# A nanobody against a bacterial nucleotidyl transferase domain protein

The site on this bacterial polymerase nucleotidyl transferase domain-containing protein posed a mixed chemical problem. Aromatic and aliphatic side chains lay among arginines and aspartates, so a binder had to cover a greasy surface while accommodating charges of both signs. All structures and binding effects here are computed predictions, not measurements.

Target sequence: MDSRADIIEQLKIFRKNLEKRIHVDRVIFFGSRVSGGPGGDSDIDLIVVSEDFAGKRFRHRPLGFYDYWTLEYPVDFLCYTTEEFDKLKDQVTIVRNAVDTGVEIS

Starting nanobody: EVQLVESGGGLVQAGGSLRLSCAASGSNFIILEIGWYRQAPGKQRVVVASIFFNGKIVYSNSVKGRFTISRDNAKNTVYLQMNSLKPEDTAVYYCWLLDEDMDFYWGQGTQVTVSS

Predicted complex (target, then binder):
Amino acid sequence: MDSRADIIEQLKIFRKNLEKRIHVDRVIFFGSRVSGGPGGDSDIDLIVVSEDFAGKRFRHRPLGFYDYWTLEYPVDFLCYTTEEFDKLKDQVTIVRNAVDTGVEIS
Amino acid sequence: EVQLVESGGGLVQAGGSLRLSCAASGSNFIILEIGWYRQAPGKQRVVVASIFFNGKIVYSNSVKGRFTISRDNAKNTVYLQMNSLKPEDTAVYYCWLLDEDMDFYWGQGTQVTVSS
């Protein structure tokens, strides 16, 4: 089982590869693997922020991202435009929870 | 367009329980996230709990272990089971919904009052 630091380093590589395809504003790693919640077998939860998601339905936005996914963990991608992210982070949503408790992947 | 109708609020003694319900109705919407926030008079809105479309649940630390959020997809209804209630839980509880088009909806709220 990889350490949290090892996972973060692998996520930085994922971000760099994703940046070859879209303009990435932010990537936030959050959820149980960051906060120490229930079970060590939980999915990796990622918020990805990009203007390139504009005009796409939410569930279609991560299409093709799995081509860059090399980590040995399942992942949930929550993909927002910058405008959507800015609105939602100030409201009582999963996005605000992720901003408050998550780790920025630079 | 979506309407949210909350019910189940009321007056209860400390240590007691209430179950809130929120029914979502309308046409042409797909729920991404649905949940509850609360607001006491003169205080900021506080997240309580939510369910994301993939089944992931988030609780605020102040209610974890006491409140349980659940969803009945067949009825487009979300519930909040509130146990071991404390006077600090007194607030108006609002149901809220985020749909796939990123439109945010909220209900009119239901008052919960916990007496000591």

Numbering is sequential along each chain rather than by an antibody scheme. All substitutions were in the binder, and each variant was built on and compared with the best design so far, called the template.

## 1. Glu100Trp

Glu100Trp in CDR3 ranked far worse than the starting template. The glutamate had formed salt bridges with target Arg57 and Arg59, whereas the variant had no reliable pose. A bulky indole may have fitted poorly beside these arginines.

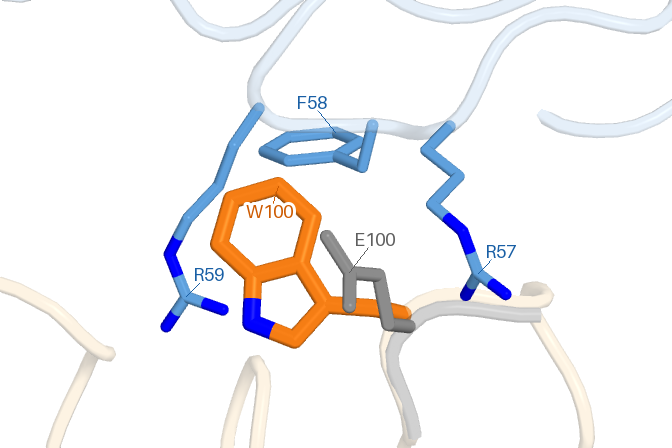
Glu100Trp, overlaid on the template's pose by target Arg57, Phe58 and Arg59, with the old side chain gray, the new one orange and target residues blue. Only one of the repeated predictions is pictured each time, with dashes for its possible hydrogen bonds; the text follows the consensus of the predictions, so the two can differ.

## 2. Ile30Leu, Leu32Phe and Glu100Asp

Ile30Leu and Leu32Phe in CDR1, with Glu100Asp, were computed to be unfavorable. Binder Ile30 had grazed target Arg59, and binder Leu32 had rested against target Phe58. The variant enlarged position 32 and shortened the acid at 100, but its placement was uncertain and no single substitution could be blamed.

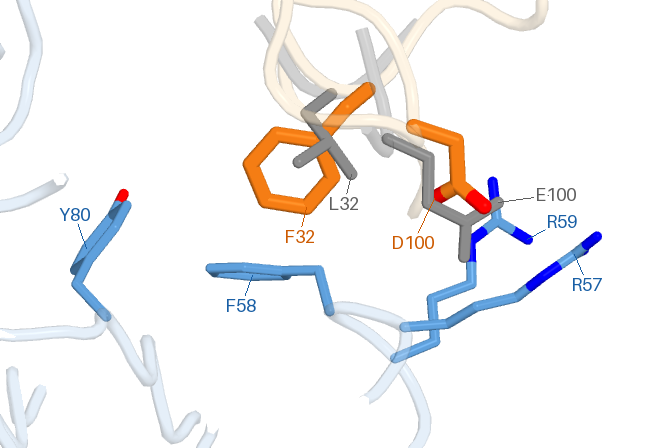
Glu100Asp and Leu32Phe with target Arg57, Phe58, Arg59 and Tyr80.

## 3. Glu33Ser

With Glu33Ser in CDR1, the design ranked much worse and lost its defined pose. Glutamate had touched target Thr93 and hydrogen-bonded to the backbone of target Ile94. Serine lacks both its reach and its charge, and either might have mattered.

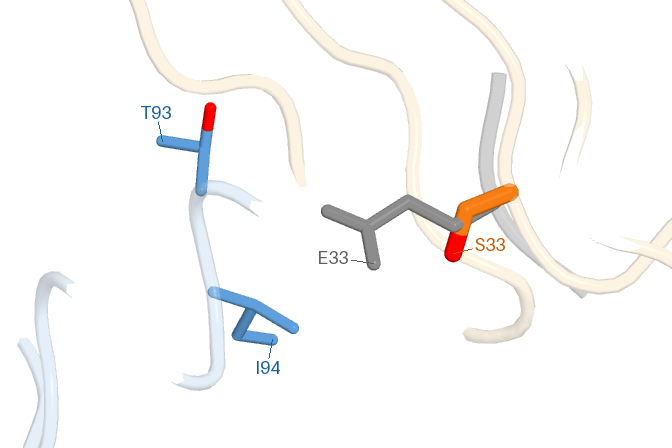
Glu33Ser beside target Thr93 and Ile94.

## 4. Phe53Glu

Phe53Glu in CDR2 ranked about level with the template and was not kept. Like phenylalanine, glutamate lay against target Phe58 and Arg59, but it added a salt bridge and a backbone hydrogen bond to that arginine. The pose shifted: binder Lys56 gained a salt bridge with target Asp76, while binder Glu33 and Val47 lost contacts on target residues 92–94. Gains and losses may have cancelled.

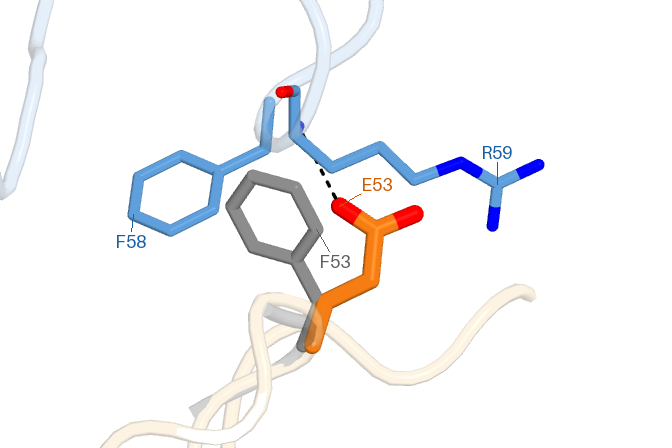
Phe53Glu with target Phe58 and Arg59, the old binder overlaid on the new pose.

## 5. Leu98Met

Leu98Met in CDR3 was computed to be unfavorable, with no dependable pose. Leucine had packed against Leu88 on a target helix. Methionine is also hydrophobic, so its unbranched, flexible shape was the likelier problem.

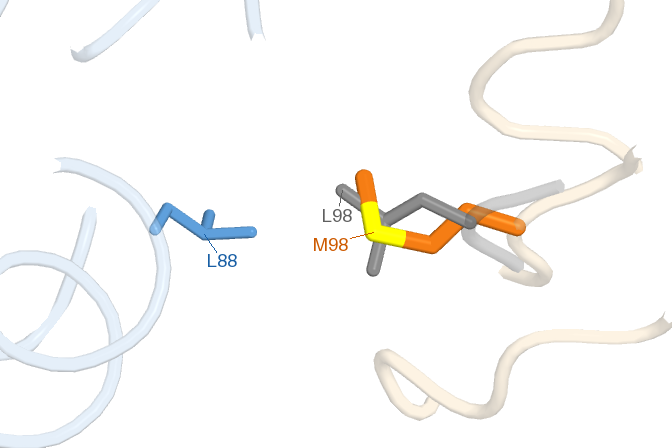
Leu98Met next to target Leu88.

## 6. Phe53Glu, Asn54Gln, Asp103Ser and Phe104Met

Phe53Glu and Asn54Gln in CDR2, with Asp103Ser and Phe104Met in CDR3, ranked better and became the template. In a shifted pose, binder Glu53 paired with target Arg57. Binder Asn54 had only brushed target Asp76, but the longer glutamine reached target Phe58 and hydrogen-bonded to the strand backbone at target Phe77.

Methionine at 104 lay against target Gln91 and Thr93, where phenylalanine had merely grazed Gln91. Position 103 made no steady contact in either form, and binder Glu33 again lost its hydrogen bond. Since Phe53Glu alone had been neutral, the gain presumably needed at least one of its companions.

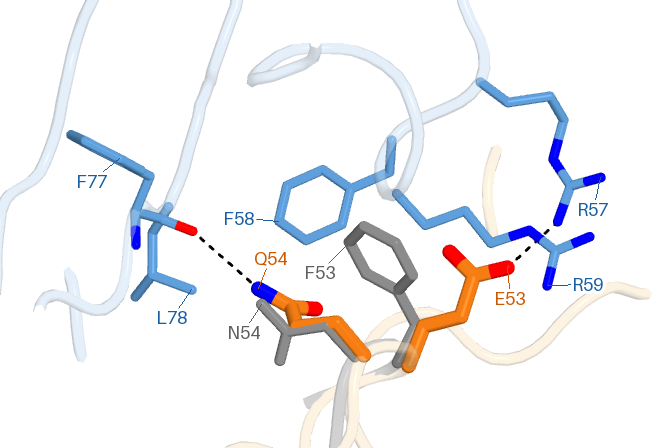
Phe53Glu and Asn54Gln with target Arg57, Phe58, Arg59 and Phe77, the old binder overlaid on the new pose.

## 7. Glu33Gln

Glu33Gln ranked far below the new template and gave no trustworthy pose. The glutamate now only skimmed target Ile94, so contacts did not explain the loss. With both serine and the similarly sized glutamine faring badly, charge seemed more important than length.

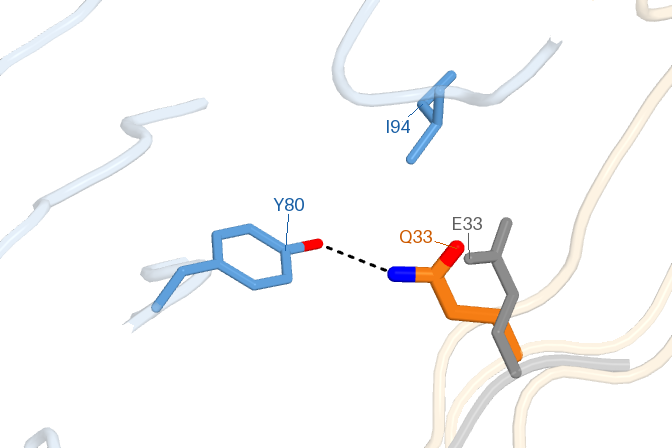
Glu33Gln near target Tyr80 and Ile94.

## 8. Phe52Ile, Val58Leu and Met102Leu

Phe52Ile and Val58Leu in CDR2, plus Met102Leu in CDR3, were computed to be strongly unfavorable, leaving the pose unresolved. Binder Phe52 had spanned target Phe58, Leu78 and Ile94. Binder Val58 had touched target Ile94, and binder Met102 had met target Glu84 and Leu88. Losing the broad ring was a plausible cause, though it was not isolated.

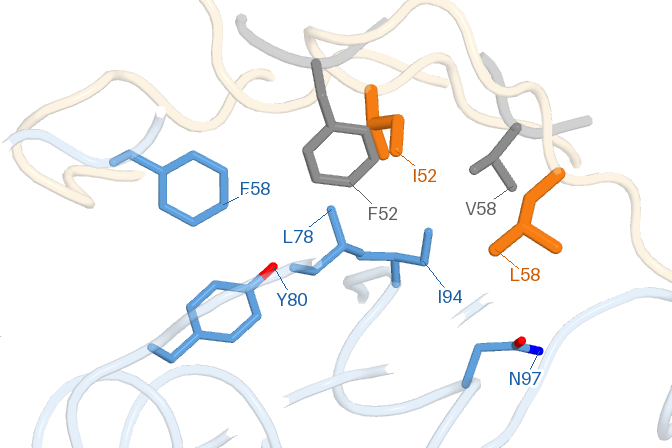
Phe52Ile and Val58Leu with target Phe58, Leu78, Ile94 and Asn97.

## 9. Met104Leu

Met104Leu left the ranking essentially unchanged, and the template stayed. Leucine covered target Gln91 and Thr93 as methionine had. New hydrogen bonds from binder Trp96 and Asp101 to target Val92 and Lys87, respectively, brought no net predicted benefit.

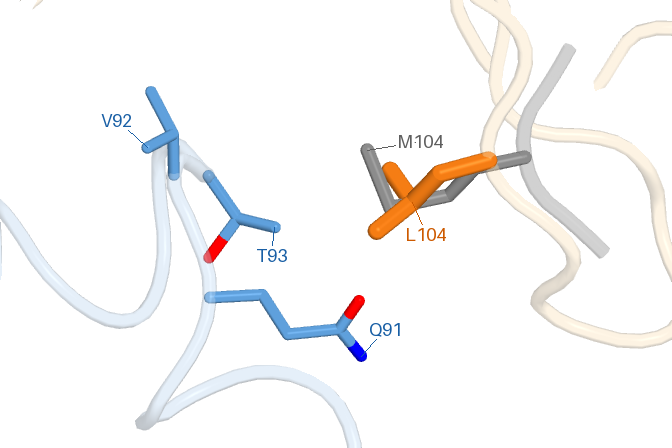
Met104Leu along target Gln91, Val92 and Thr93.

## 10. Glu53Leu

Glu53Leu ranked much worse, and the binder could not be placed with confidence. Leucine could not replace the salt bridge to target Arg57. The original phenylalanine had served without a charge, so the shifted pose may have depended more on the acid, or a flat ring may suit arginines better than leucine does.

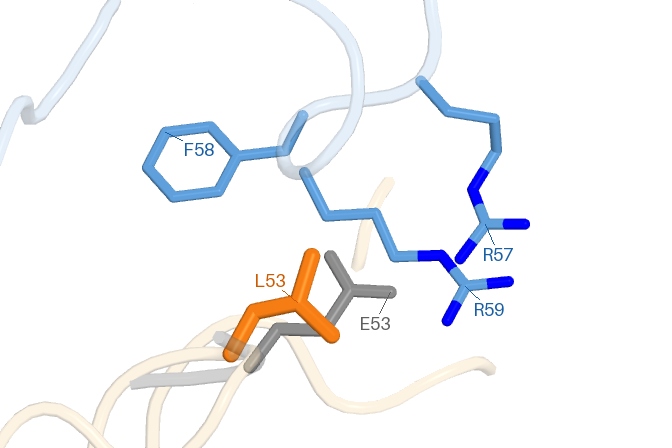
Glu53Leu, overlaid on the template's pose, with target Arg57, Phe58 and Arg59.

## 11. Phe52Trp

For Phe52Trp, the computed effect was strongly unfavorable, and no clear pose emerged. Aromatic character alone was evidently insufficient. The space among target Phe58, Leu78 and Ile94 probably fitted a phenyl ring but not the larger indole.

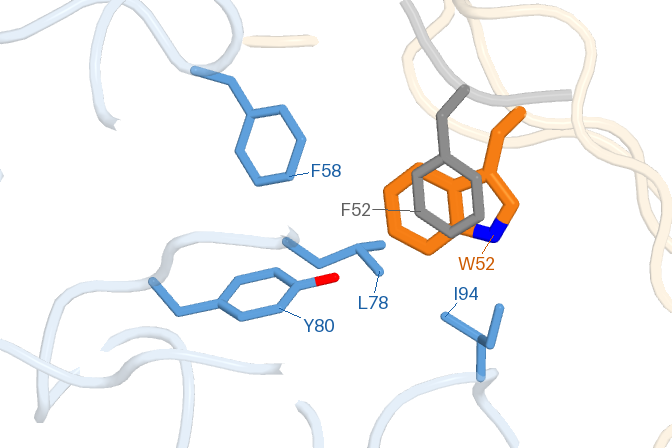
Phe52Trp among target Phe58, Leu78, Tyr80 and Ile94.

## 12. Leu32His, Ser50Glu, Phe52Gln and Met104Val

Together, Leu32His, Ser50Glu, Phe52Gln and Met104Val ranked far worse, without a credible pose. Polar groups replaced the binder's hydrophobic contacts with target Phe58, a charge arrived at CDR2 position 50 near target Ile94, and the side chain by target Gln91 shrank. Burying polar groups on a greasy patch was a likely cost, but the effects were inseparable.

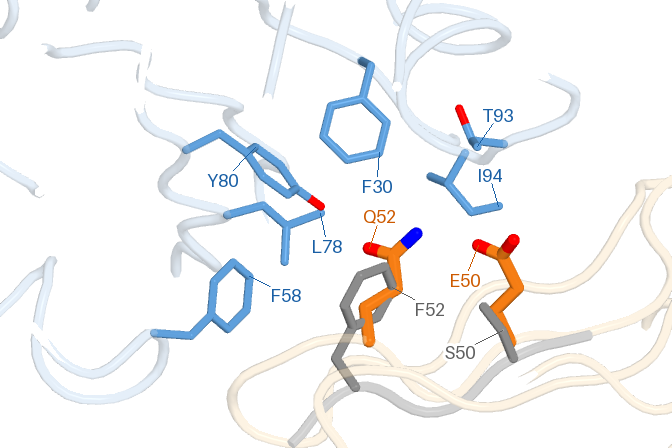
Phe52Gln and Ser50Glu, overlaid on the template's pose, with target Phe30, Phe58, Leu78 and Ile94.

## 13. Val58Phe

Val58Phe was computed to be favorable and was carried forward. Valine had reached only target Ile94, while the ring also met target Phe30 and Asp45. It apparently filled spare room and buried more hydrophobic surface.

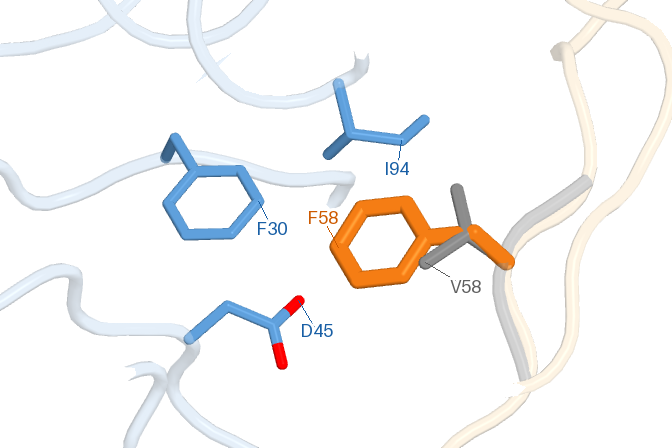
Val58Phe with target Phe30, Asp45 and Ile94.

## 14. Ser50Phe

Ser50Phe ranked far worse and yielded no settled pose. Serine had made only glancing contact with target Ile94, but that need not mean there was free space. A ring may have crowded the target or neighboring binder side chains.

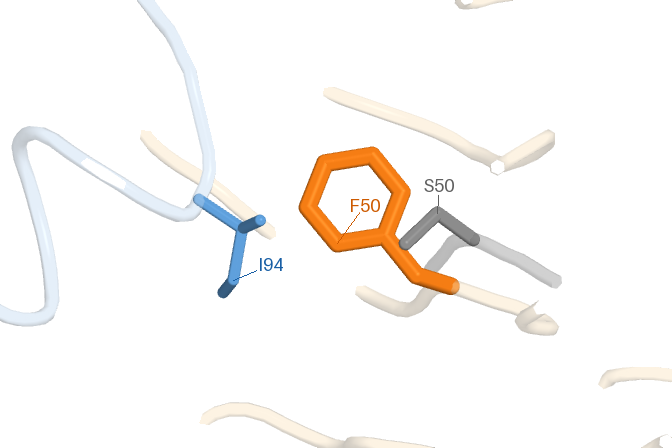
Ser50Phe beside target Ile94.

## 15. Leu32Val

Leu32Val ranked better, giving a new template. Valine kept leucine's contact with target Phe58, and binder Met102 now reached that ring too. The smaller side chain may have allowed closer packing, outweighing a lost salt bridge between binder Glu53 and target Arg59.

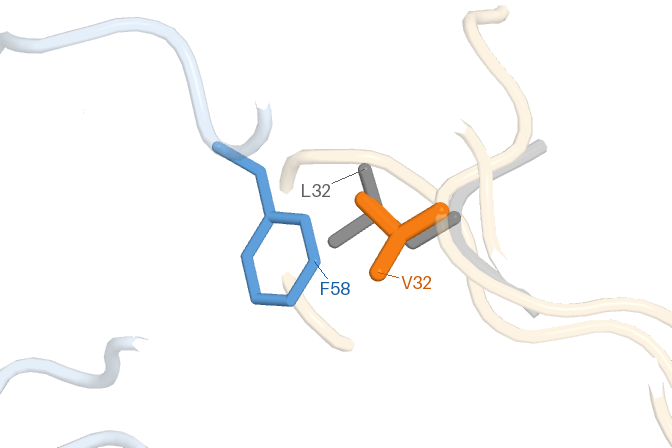
Leu32Val against target Phe58.

## 16. Met104Ser

Met104Ser was computed to be roughly neutral and was not adopted. Methionine had packed against target Gln91, which serine scarcely reached. As with leucine, the indifference suggested that this loop contact contributed little.

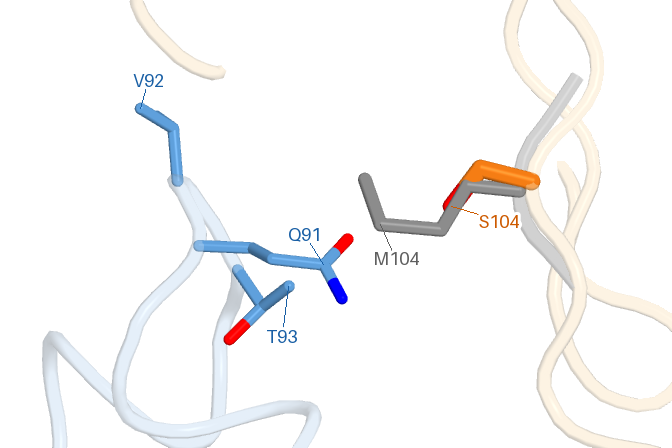
Met104Ser by target Gln91, Val92 and Thr93.

## 17. Lys56Ala, Phe58Ile and Glu100Ser

Lys56Ala and Phe58Ile in CDR2, with Glu100Ser, ranked better and formed the next template. Alanine still touched target Asp76 but gave up lysine's salt bridges to it and to target Asp45. Isoleucine retained target Phe30 and Ile94 but not Leu78, and serine gave up the pairing with target Arg57.

Meanwhile, binder Glu53 settled against target Arg57 and hydrogen-bonded to the backbone of target Arg59, which binder Gln54 also reached. Exposed salt bridges often repay little of their desolvation cost, which may explain why these were expendable. No substitution could be credited alone.

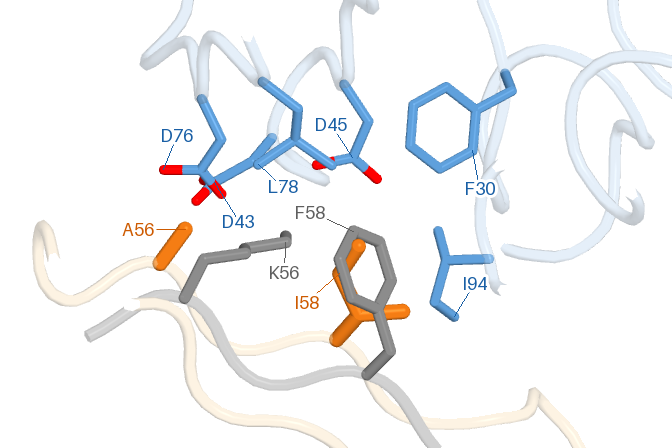
Phe58Ile and Lys56Ala with target Phe30, Asp45, Asp76, Leu78 and Ile94.

## 18. Phe52Ile, Ile57Val and Leu98Val

The combination of Phe52Ile, Ile57Val and Leu98Val was computed to be very unfavorable. Isoleucine at 52 kept target Leu78 but lost target Phe58 and Ile94. Valine at 57 lost a marginal contact with target Asp76, while valine at 98 still met target Leu88. Binder Glu53 lost its backbone hydrogen bond, though binder Glu33 regained one. The missing ring was again the leading suspect.

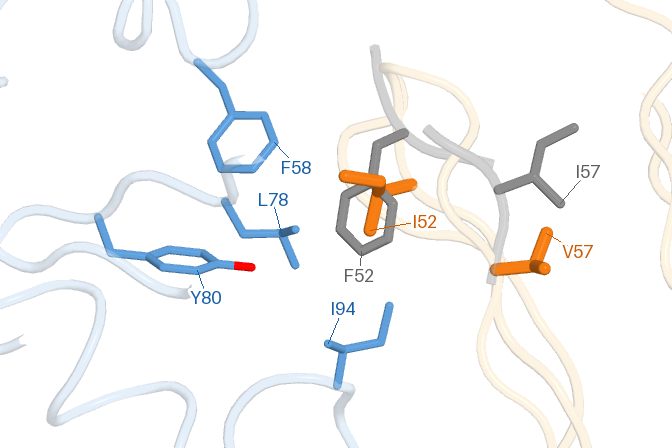
Phe52Ile and Ile57Val with target Phe58, Leu78, Tyr80 and Ile94.

## 19. Glu53Arg

Glu53Arg ranked far worse, with no convincing pose. Glutamate had paired with target Arg57 and hydrogen-bonded to the backbone of target Arg59. A positive charge there would be expected to repel both arginines.

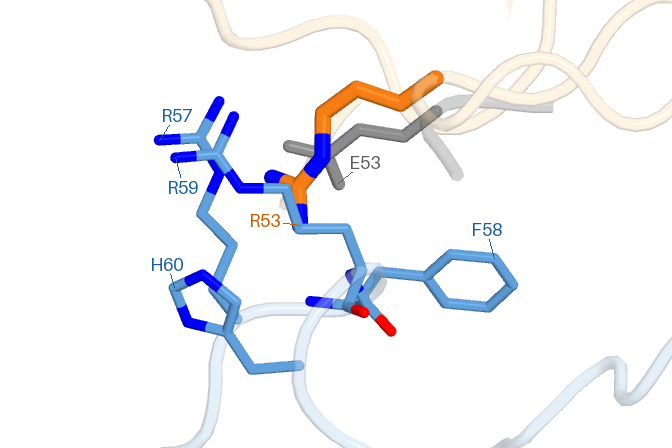
Glu53Arg, overlaid on the template's pose, with target Arg57, Phe58, Arg59 and His60.

## The final design and what the target wants

Variant 17 was the best overall, ranking far better than the start with a confidently predicted interface. It carried Leu32Val, Phe53Glu, Asn54Gln, Lys56Ala, Val58Ile, Glu100Ser, Asp103Ser and Phe104Met.

Final nanobody: EVQLVESGGGLVQAGGSLRLSCAASGSNFIIVEIGWYRQAPGKQRVVVASIFEQGAIIYSNSVKGRFTISRDNAKNTVYLQMNSLKPEDTAVYYCWLLDSDMSMYWGQGTQVTVSS

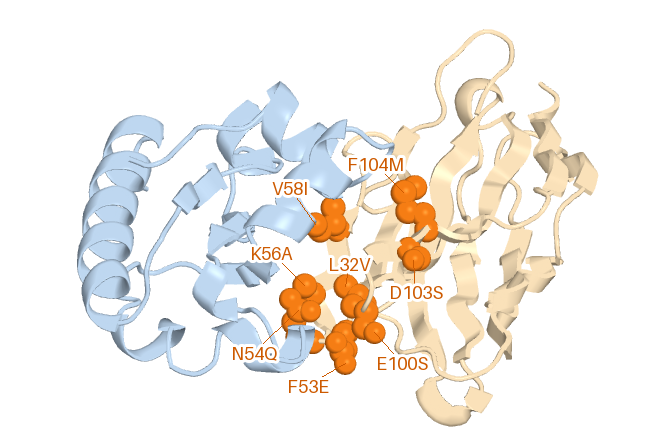
The final complex, with the target pale blue, the binder pale orange and side chains differing from the start as orange spheres.

The predictions favored closely fitted hydrophobic cover of target Phe58, Leu78 and Ile94, with phenylalanine at binder position 52 and valine at 32. They favored isoleucine or phenylalanine at binder 58, toward target Phe30, and leucine at binder 98, against target Leu88. Binder Met102 extended this surface to target Tyr80, and framework Tyr37, Val47 and Trp106 covered target Val92 and Ile94, though none was tested alone.

Among polar residues, the predictions favored glutamate at binder 53, facing target Arg57 and Arg59, and at binder 33, for reasons the contacts left unclear. Binder Gln54, bonded to the target Phe77 backbone, belonged to the favored combination. Binder 104 was permissive, and the charges at 56 and 100 were dispensable in combination. The predictions argued against bulky rings at binder 50 and 100, leucine or arginine at 53, methionine at 98, and every tested replacement of Glu33 or Phe52.